How does a small protein grip a surface where oily and charged side chains lie side by side? That is the problem posed by this target, a bacterial Hpt domain-containing protein. Its helices present isoleucines, leucines and a valine among acidic and basic residues and a histidine. Covering nonpolar groups is generally favorable, but any polar group stripped of water needs a new partner.

The target sequence is: MSSTPIDVQAGIARIGDAEIWKEIVHDYIEVVEGLICEIGSSIRNQDALKLRQDAHAIKGSSLELQAGGMADLAAELEMMGRESRLDGSQEKYGQIQEEFRSLINFLSTTEGISVSG

The starting design, a 74-residue minibinder, is: SIFSEEELKEAEEIYEEAEKALEEITENVPEEEKADAVIEAFDELREEAKEKLSGPLALILILAIIILFVKRSS

Co-folded model of the target and the binder:
């Protein structure tokens, strides 16, 4: 209930400049949007190695930007890819898509950050 | 720029390191081992960036490396 998709105050405090933080967040959104699309393809193609790689990248970037929900879901997808166990991956993929949409909506409605999605 | 010339040079060197690591993996690592190699290289580069660069520049560089790795792996 009290968790947010991304900890804006912590991110800005770490960076020391709100405008720089916003530019970094825009880049993050663009990168993660592409990685999510690739994960969808890797699940359809049963490509566990690609799934693992892309999920690892989402996890790493999300941790750096204090996007804990994205990081947690990406870690689960990474583990599924690592273990070559893709049952449940379609449901998890839906969950990370929804978390991503929640993050974009949070940024655009709460912080006034315009993002494409 | 808002970063010193010295810090920007350090970031460029790490990015060049990323390019070389990716090329080595692409050319020399067996296909079934490439995912492990890519993940390990990314983790090492991410930690190096965080150690050597300011927080903002490190994050920008990490995202640039992700883009580099995604383009080469597709």
């Amino acid at each position: 209930m009290s968790s947010t998709p991304i900890d804006v105050q912590a991110g800005i405090a770490r960076i020391g400049d709100a405008e720089i933080w916003k530019e970094i967040v825009h880049d993050y959104i663009e990168v993660v949007e592409g990685l999510i699309c690739e994960i969808g393809s890797s699940i359809r193609n049963q490509d566990a190695l690609k799934l693992r790689q892309d999920a690892h990248a989402i996890k790493g970037s999300s941790l750096e930007l204090q996007a804990g929900g994205m990081a947690d879901l990406a870690a689960e997808l990474e583990m599924m890819g690592r273990e070559s166990r893709l049952d449940g991956s379609q449901e998890k993929y839906g969950q990370i898509q929804e978390e991503f949409r929640s993050l974009i909506n949070f940024l655009s409605t709460t912080e006034g950050i315009s993002v494409s999605g | 720029s808002i970063f010193s010339e010295e810090e920007l040079k350090e970031a460029e060197e790490i990015y060049e390191e990323a390019e070389k690591a990716l090329e080595e993996i692409t050319e020399n690592v067996p296909e079934e081992e490439k995912a492990d190699a890519v993940i390990e290289a990314f983790d090492e580069l991410r930690e190096e960036a965080k150690e050597k660069l300011s927080g903002p520049l490190a994050l920008i560089l990490i995202l640039a490396i992700i883009i580099l790795f995604v383009k080469r792996s597709s």

All structures and binding effects here are computed by a model rather than measured. The binder faces the target mainly with its second and third helices. Each variant adds one mutation to the incumbent, the best design so far, and is compared with it.

Problem: What does F42R, in the binder's second helix, do?

Solution: It is predicted to impair binding. Binder Phe42 rests against target His56, while the arginine variant cannot be placed reliably on the target. A positive charge may be unwelcome at this spot. The starting design remains the incumbent.

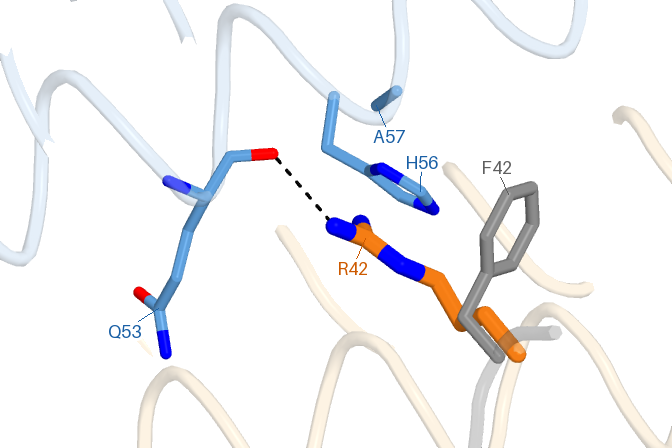
F42R, with the old side chain in gray, the new one in orange, and target Gln53, His56 and Ala57 in blue. Here and below, any dashes link polar atoms that lie close in one sampled model; the description keeps to bonds found in a majority of the models.

Problem: How does S74N, at the binder's C-terminus, fare?

Solution: Predicted binding is essentially unchanged, so the mutation is not kept. The serine only grazes target Glu38, and asparagine merely brushes target Glu38 and Lys50. Neither polar side chain seems to contribute much here.

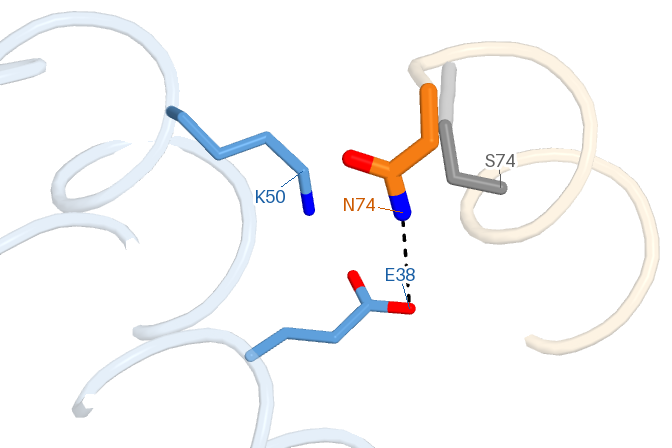
S74N with target Glu38 and Lys50.

Problem: What happens when F42T replaces a ring with a small polar side chain?

Solution: The variant is expected to bind about as well as the incumbent, which stays. Threonine loses the contact with target His56. Elsewhere, binder Leu63 and Ile66 pick up target Ser61, while some packing on target Tyr28, Val31 and Glu64 disappears. The gains may offset the losses.

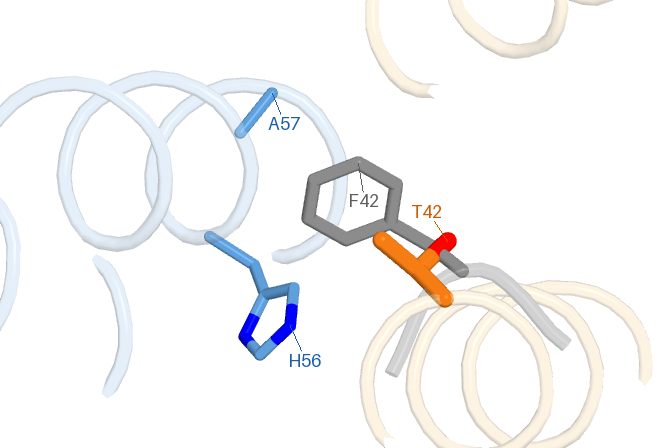
F42T with target His56 and Ala57.

Problem: What is the effect of L59K, in the third helix?

Solution: This variant is expected to be a weaker binder. Binder Leu59 nestles among target Ile15, Ile24 and Glu64. Lysine could in principle pair with the glutamate, but no dependable complex emerges, perhaps because burying a charge beside the isoleucines costs too much.

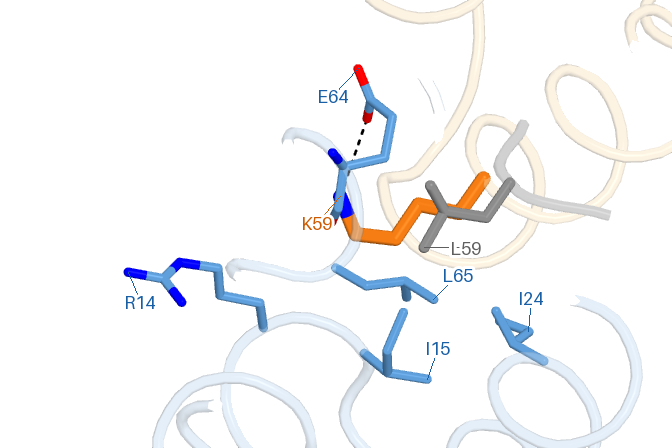
L59K with target Arg14, Ile15, Ile24, Glu64 and Leu65.

Problem: And L59N, which puts a neutral amide there?

Solution: It is predicted to impair binding severely, leaving the binder's placement uncertain. Charge therefore cannot be the whole story. Asparagine is polar and lacks even lysine's hydrocarbon stem, so it probably covers the target's isoleucines poorly.

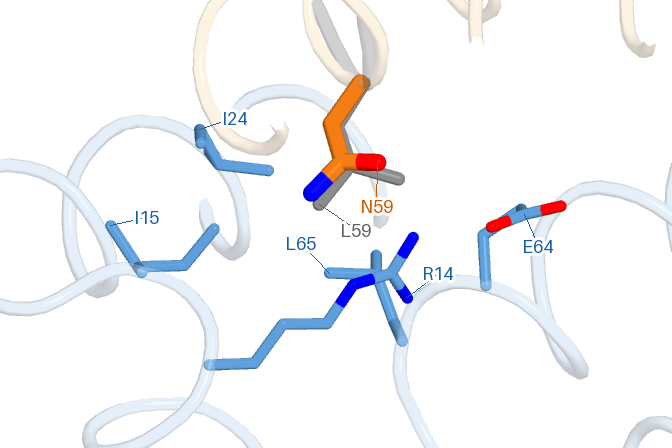
L59N, laid onto the earlier design's pose, with target Arg14, Ile15, Ile24, Glu64 and Leu65.

Problem: What follows from P56W, near the start of the third helix?

Solution: A much weaker binder is expected. Binder Pro56 sits against target Ile15, and with tryptophan the model finds no convincing arrangement. The indole may be too bulky, or the helix may miss proline, which suits a first turn.

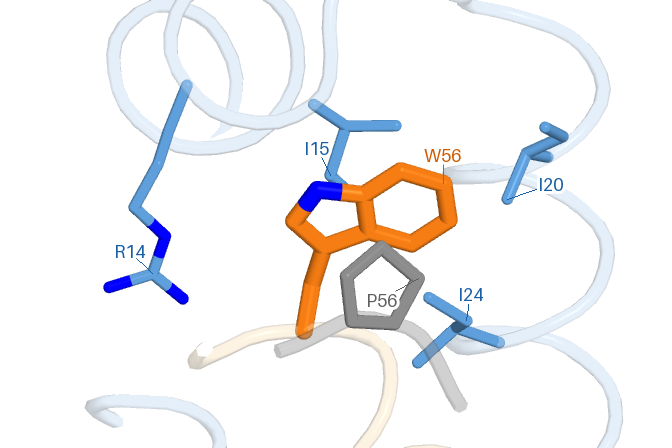
P56W with target Arg14, Ile15, Ile20 and Ile24.

Problem: Does D43N, exchanging an acid for its amide in the second helix, matter?

Solution: Yes, it is predicted to impair binding greatly. Binder Asp43 hydrogen-bonds to target His56, whereas the variant has no trustworthy bound structure. Since the side chains are nearly the same shape, the histidine likely prefers a negatively charged partner.

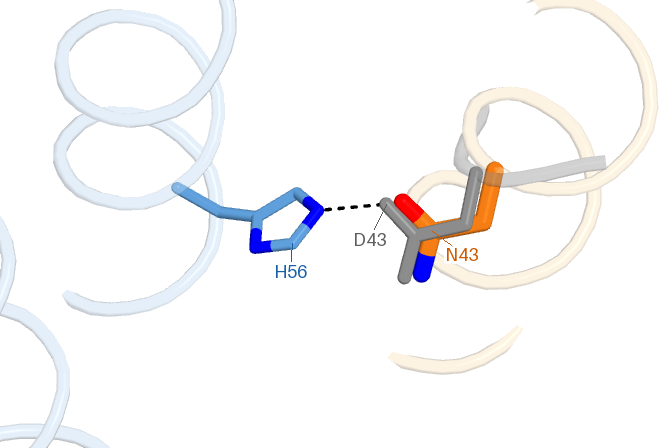
D43N with target His56.

Problem: How does the aromatic mutation L59F compare?

Solution: Predicted binding holds level, and the incumbent keeps its leucine. Phenylalanine retains target Ile24 and Glu64 and trades Ile15 for Ser61 and Leu65, while binder Arg46 loses its packing against target Glu64. Taken with lysine and asparagine, this suggests that hydrophobicity matters more here than exact shape.

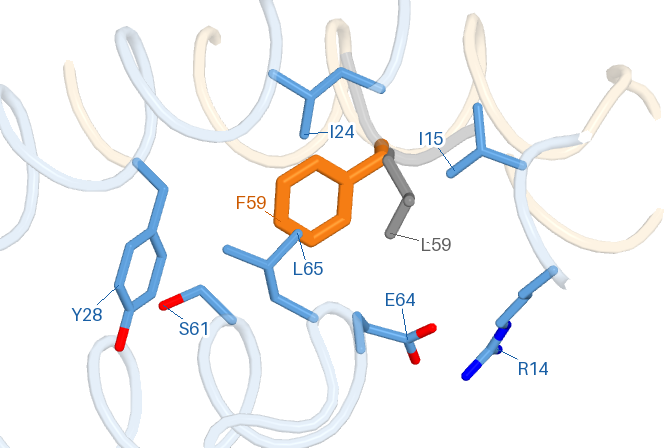
L59F with target Arg14, Ile15, Ile24, Tyr28, Ser61, Glu64 and Leu65.

Problem: What does I39A do in the second helix?

Solution: The variant is expected to be a far weaker binder. Binder Ile39 spans target Arg52, Gln53 and His56, and the alanine variant has no well-defined position on the target. Even polar residues offer surfaces to pack against, and a methyl group probably cannot reach them.

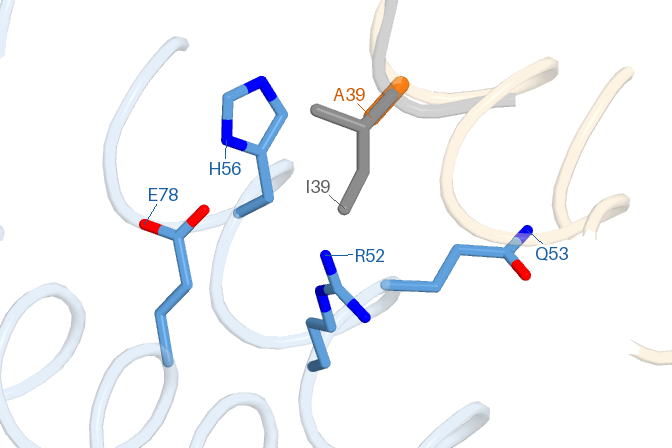
I39A with target Arg52, Gln53, His56 and Glu78.

Problem: What comes of K50R, in the binder's second helix?

Solution: No appreciable change in binding is predicted, and lysine stays. Both side chains lie against target Glu64 and form a salt bridge with it. Arginine also approaches the like charge of target Arg14, apparently at little net cost.

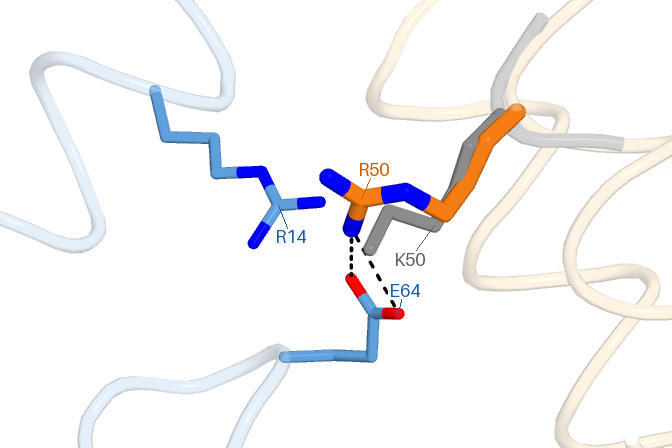
Binder mutation K50R with target Arg14 and Glu64.

Problem: How does S73W, in the binder's tail, turn out?

Solution: It is predicted to impair binding. Binder Ser73 only skims target Lys50 and Gln53, and the tryptophan variant cannot be docked with confidence. Such faint contacts do not explain the loss, though crowding is possible.

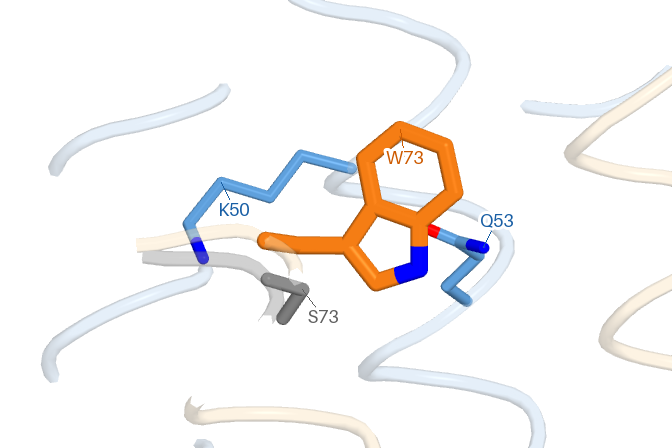
S73W with target Lys50 and Gln53.

Problem: What about V70N, near the end of the third helix?

Solution: It is predicted to improve binding greatly. The valine leans on target Leu35, whereas asparagine hydrogen-bonds to target Lys50. This position lies where nonpolar surface gives way to charged residues, so an amide plausibly matches it better. The V70N variant becomes the incumbent.

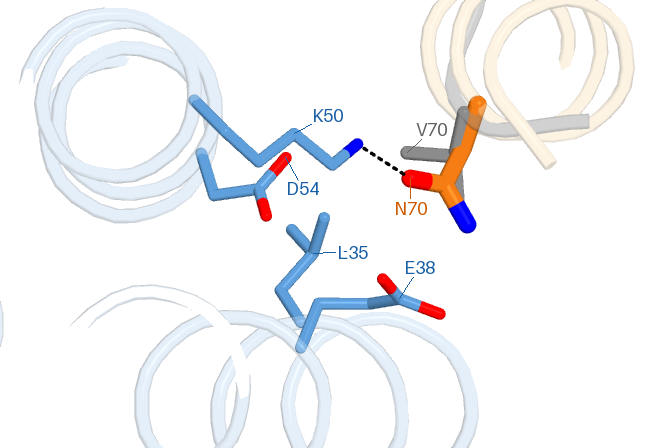
V70N with target Leu35, Glu38, Lys50 and Asp54.

Problem: With V70N carried forward, what does F42K do?

Solution: The result is expected to be a much weaker binder. Where phenylalanine meets target His56, lysine yields no credible complex. As with arginine, a positive charge seems poorly tolerated here.

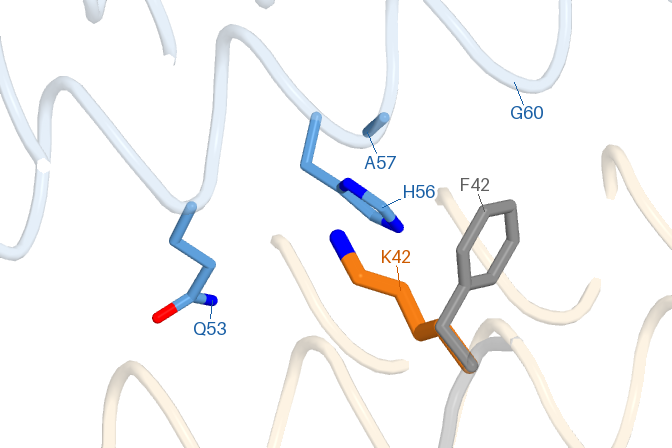
F42K, laid onto the earlier design's pose, with target Gln53, His56, Ala57 and Gly60.

Problem: How does I62H, midway along the third helix, fare?

Solution: The mutation is predicted to impair binding. Binder Ile62 lies against target Glu64, but histidine touches target Ser61 instead, while binder Arg46 gains packing on target Gly60. These contacts apparently do not replace the isoleucine's nonpolar fit.

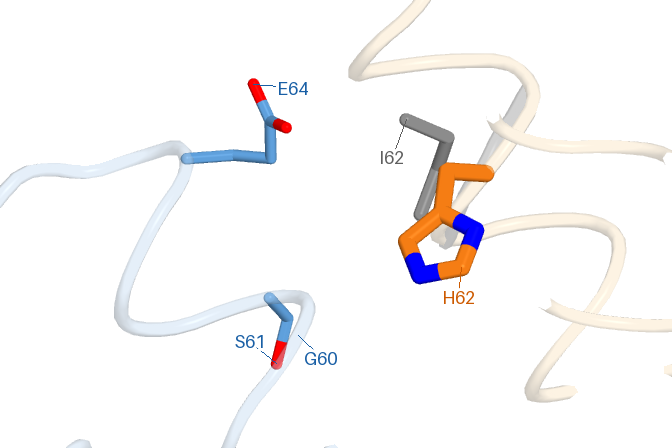
I62H with target Gly60, Ser61 and Glu64.

Problem: And I62P, at the same position?

Solution: Again a weaker binder is expected. Proline makes no lasting target contact. Binder Phe42 leaves target His56, and binder Arg46 loses its hydrogen bond to the target's Gly60 backbone and its salt bridge to target Glu64, although binder Pro56 gains target Ile20. A mid-helix proline may distort the backbone enough to shift the neighboring helix.

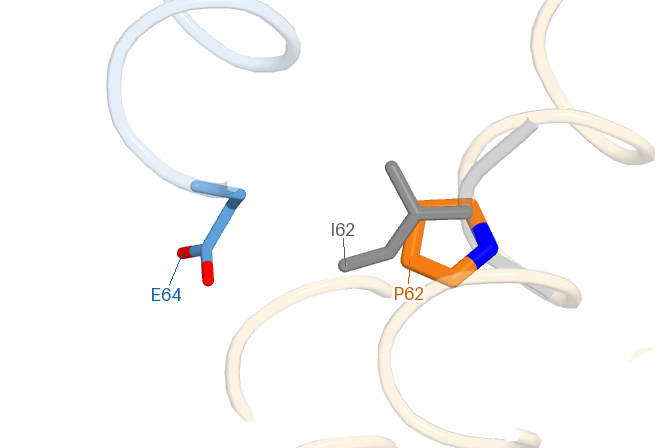
I62P with target Glu64.

Problem: What happens with F42L, which keeps the position nonpolar?

Solution: It is predicted to impair binding sharply. Leucine contacts target Ala57 in place of His56, and binder Arg46 loses its hold on target Gly60 and Glu64. Threonine is tolerated in the starting design, so losing the ring is an incomplete explanation. The disturbance of binder Arg46 may matter more.

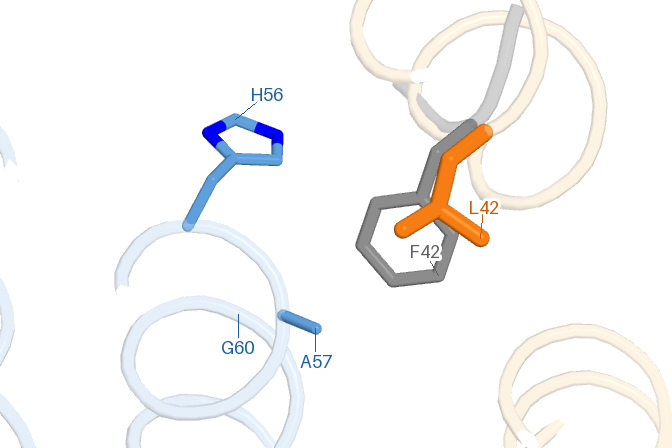
F42L with target His56, Ala57 and Gly60.

Problem: What is the effect of L63R, in the third helix?

Solution: This variant is expected to be a far weaker binder. Binder Leu63 fits against target Asp27, Tyr28 and Val31, and arginine leaves the binding mode unresolved. Despite the nearby aspartate, a long, charged side chain probably suits this largely nonpolar patch badly.

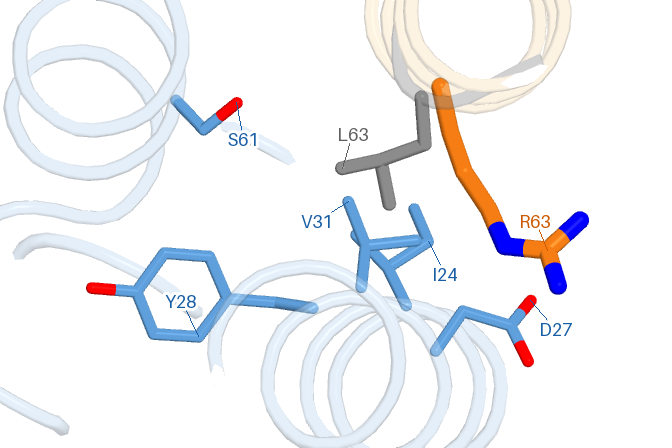
L63R with target Ile24, Asp27, Tyr28, Val31 and Ser61.

Problem: What does G55I do at the start of the third helix?

Solution: A much stronger binder is expected. Glycine hardly reaches target Arg14 and Ile15, while isoleucine settles against Arg14, possibly along its hydrocarbon stem. Replacing flexible glycine may also steady the helix. Binder Lys50 now sits near the like charge of target Arg14, but the benefits seem to outweigh this. G55I joins V70N in the incumbent.

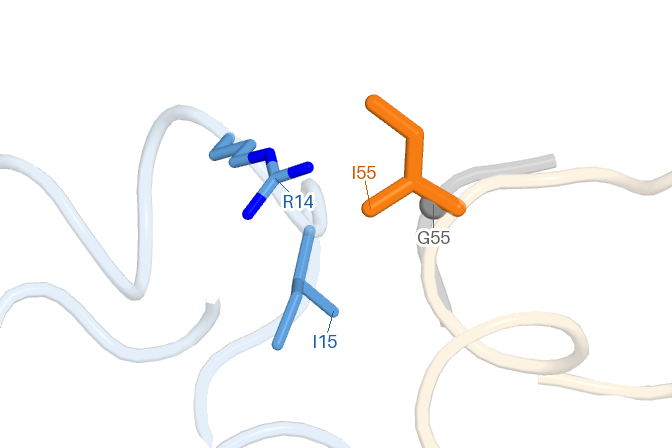
G55I with target Arg14 and Ile15.

Problem: How does I39E, which adds an acid to the second helix, turn out?

Solution: It is predicted to impair binding heavily. Glutamate still touches target Arg52 and His56 and forms salt bridges with target Arg52 and Arg82, but it loses target Gln53 and approaches the negative charge of target Glu78. Repulsion and the cost of shedding water may outweigh the bridges. Like alanine, it points to a need for nonpolar bulk.

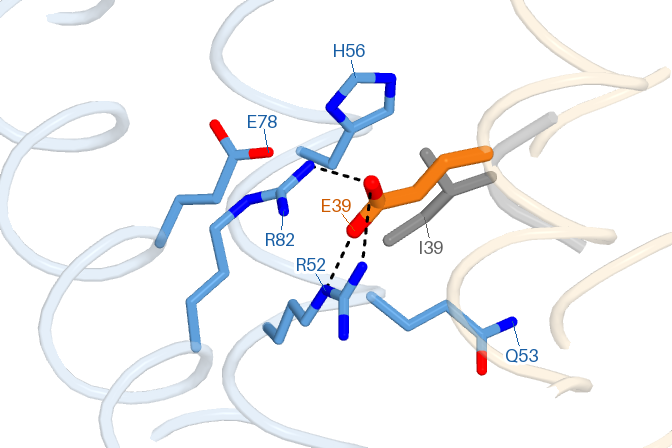
I39E with target Arg52, Gln53, His56, Glu78 and Arg82.

The best design overall carries G55I and V70N. Its interface is confidently modelled, and it is expected to be a much stronger binder than the starting design.

Its sequence is: SIFSEEELKEAEEIYEEAEKALEEITENVPEEEKADAVIEAFDELREEAKEKLSIPLALILILAIIILFNKRSS

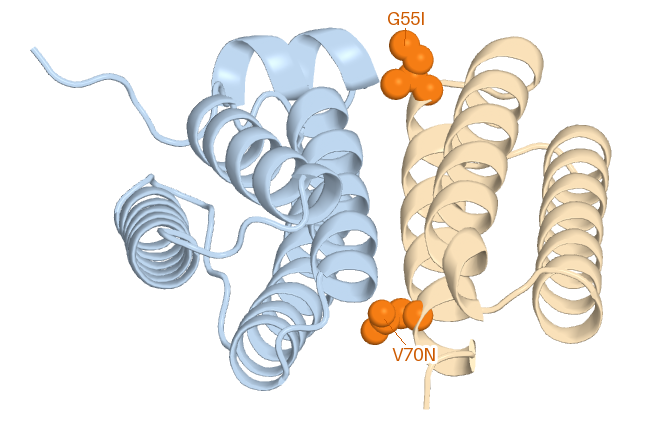
The final complex, with the target in pale blue, the binder in pale orange, and the G55I and V70N side chains as orange spheres.

What does this target want from a binder? Along the third helix, the predictions favor a nonpolar face: binder Ile55 and Pro56 against target Arg14 and Ile15, leucine or phenylalanine at position 59 against target Ile24, binder Ile62 against target Glu64, and binder Leu63 against target Tyr28 and Val31. At the far end they favor a polar side chain, with binder Asn70 hydrogen-bonding to target Glu38 and Lys50 in the final model.

On the second helix, they favor a bulky hydrophobic residue at position 39 and an aspartate at 43, both beside target His56. Position 42 accepts phenylalanine, or threonine in the starting design, but not leucine in the V70N variant. Salt bridges flank this region, from binder Asp36 to target Arg52 and from binder Arg46 and Lys50 to target Glu64. Of these, only position 50 is varied, and arginine serves about as well.

The predictions argue against positive charge at binder positions 42, 59 and 63, asparagine at 43 or 59, alanine or glutamate at 39, histidine or proline at 62, and tryptophan at 56 or 73. They favor preserving the central packing and adding well-matched contacts at its edges.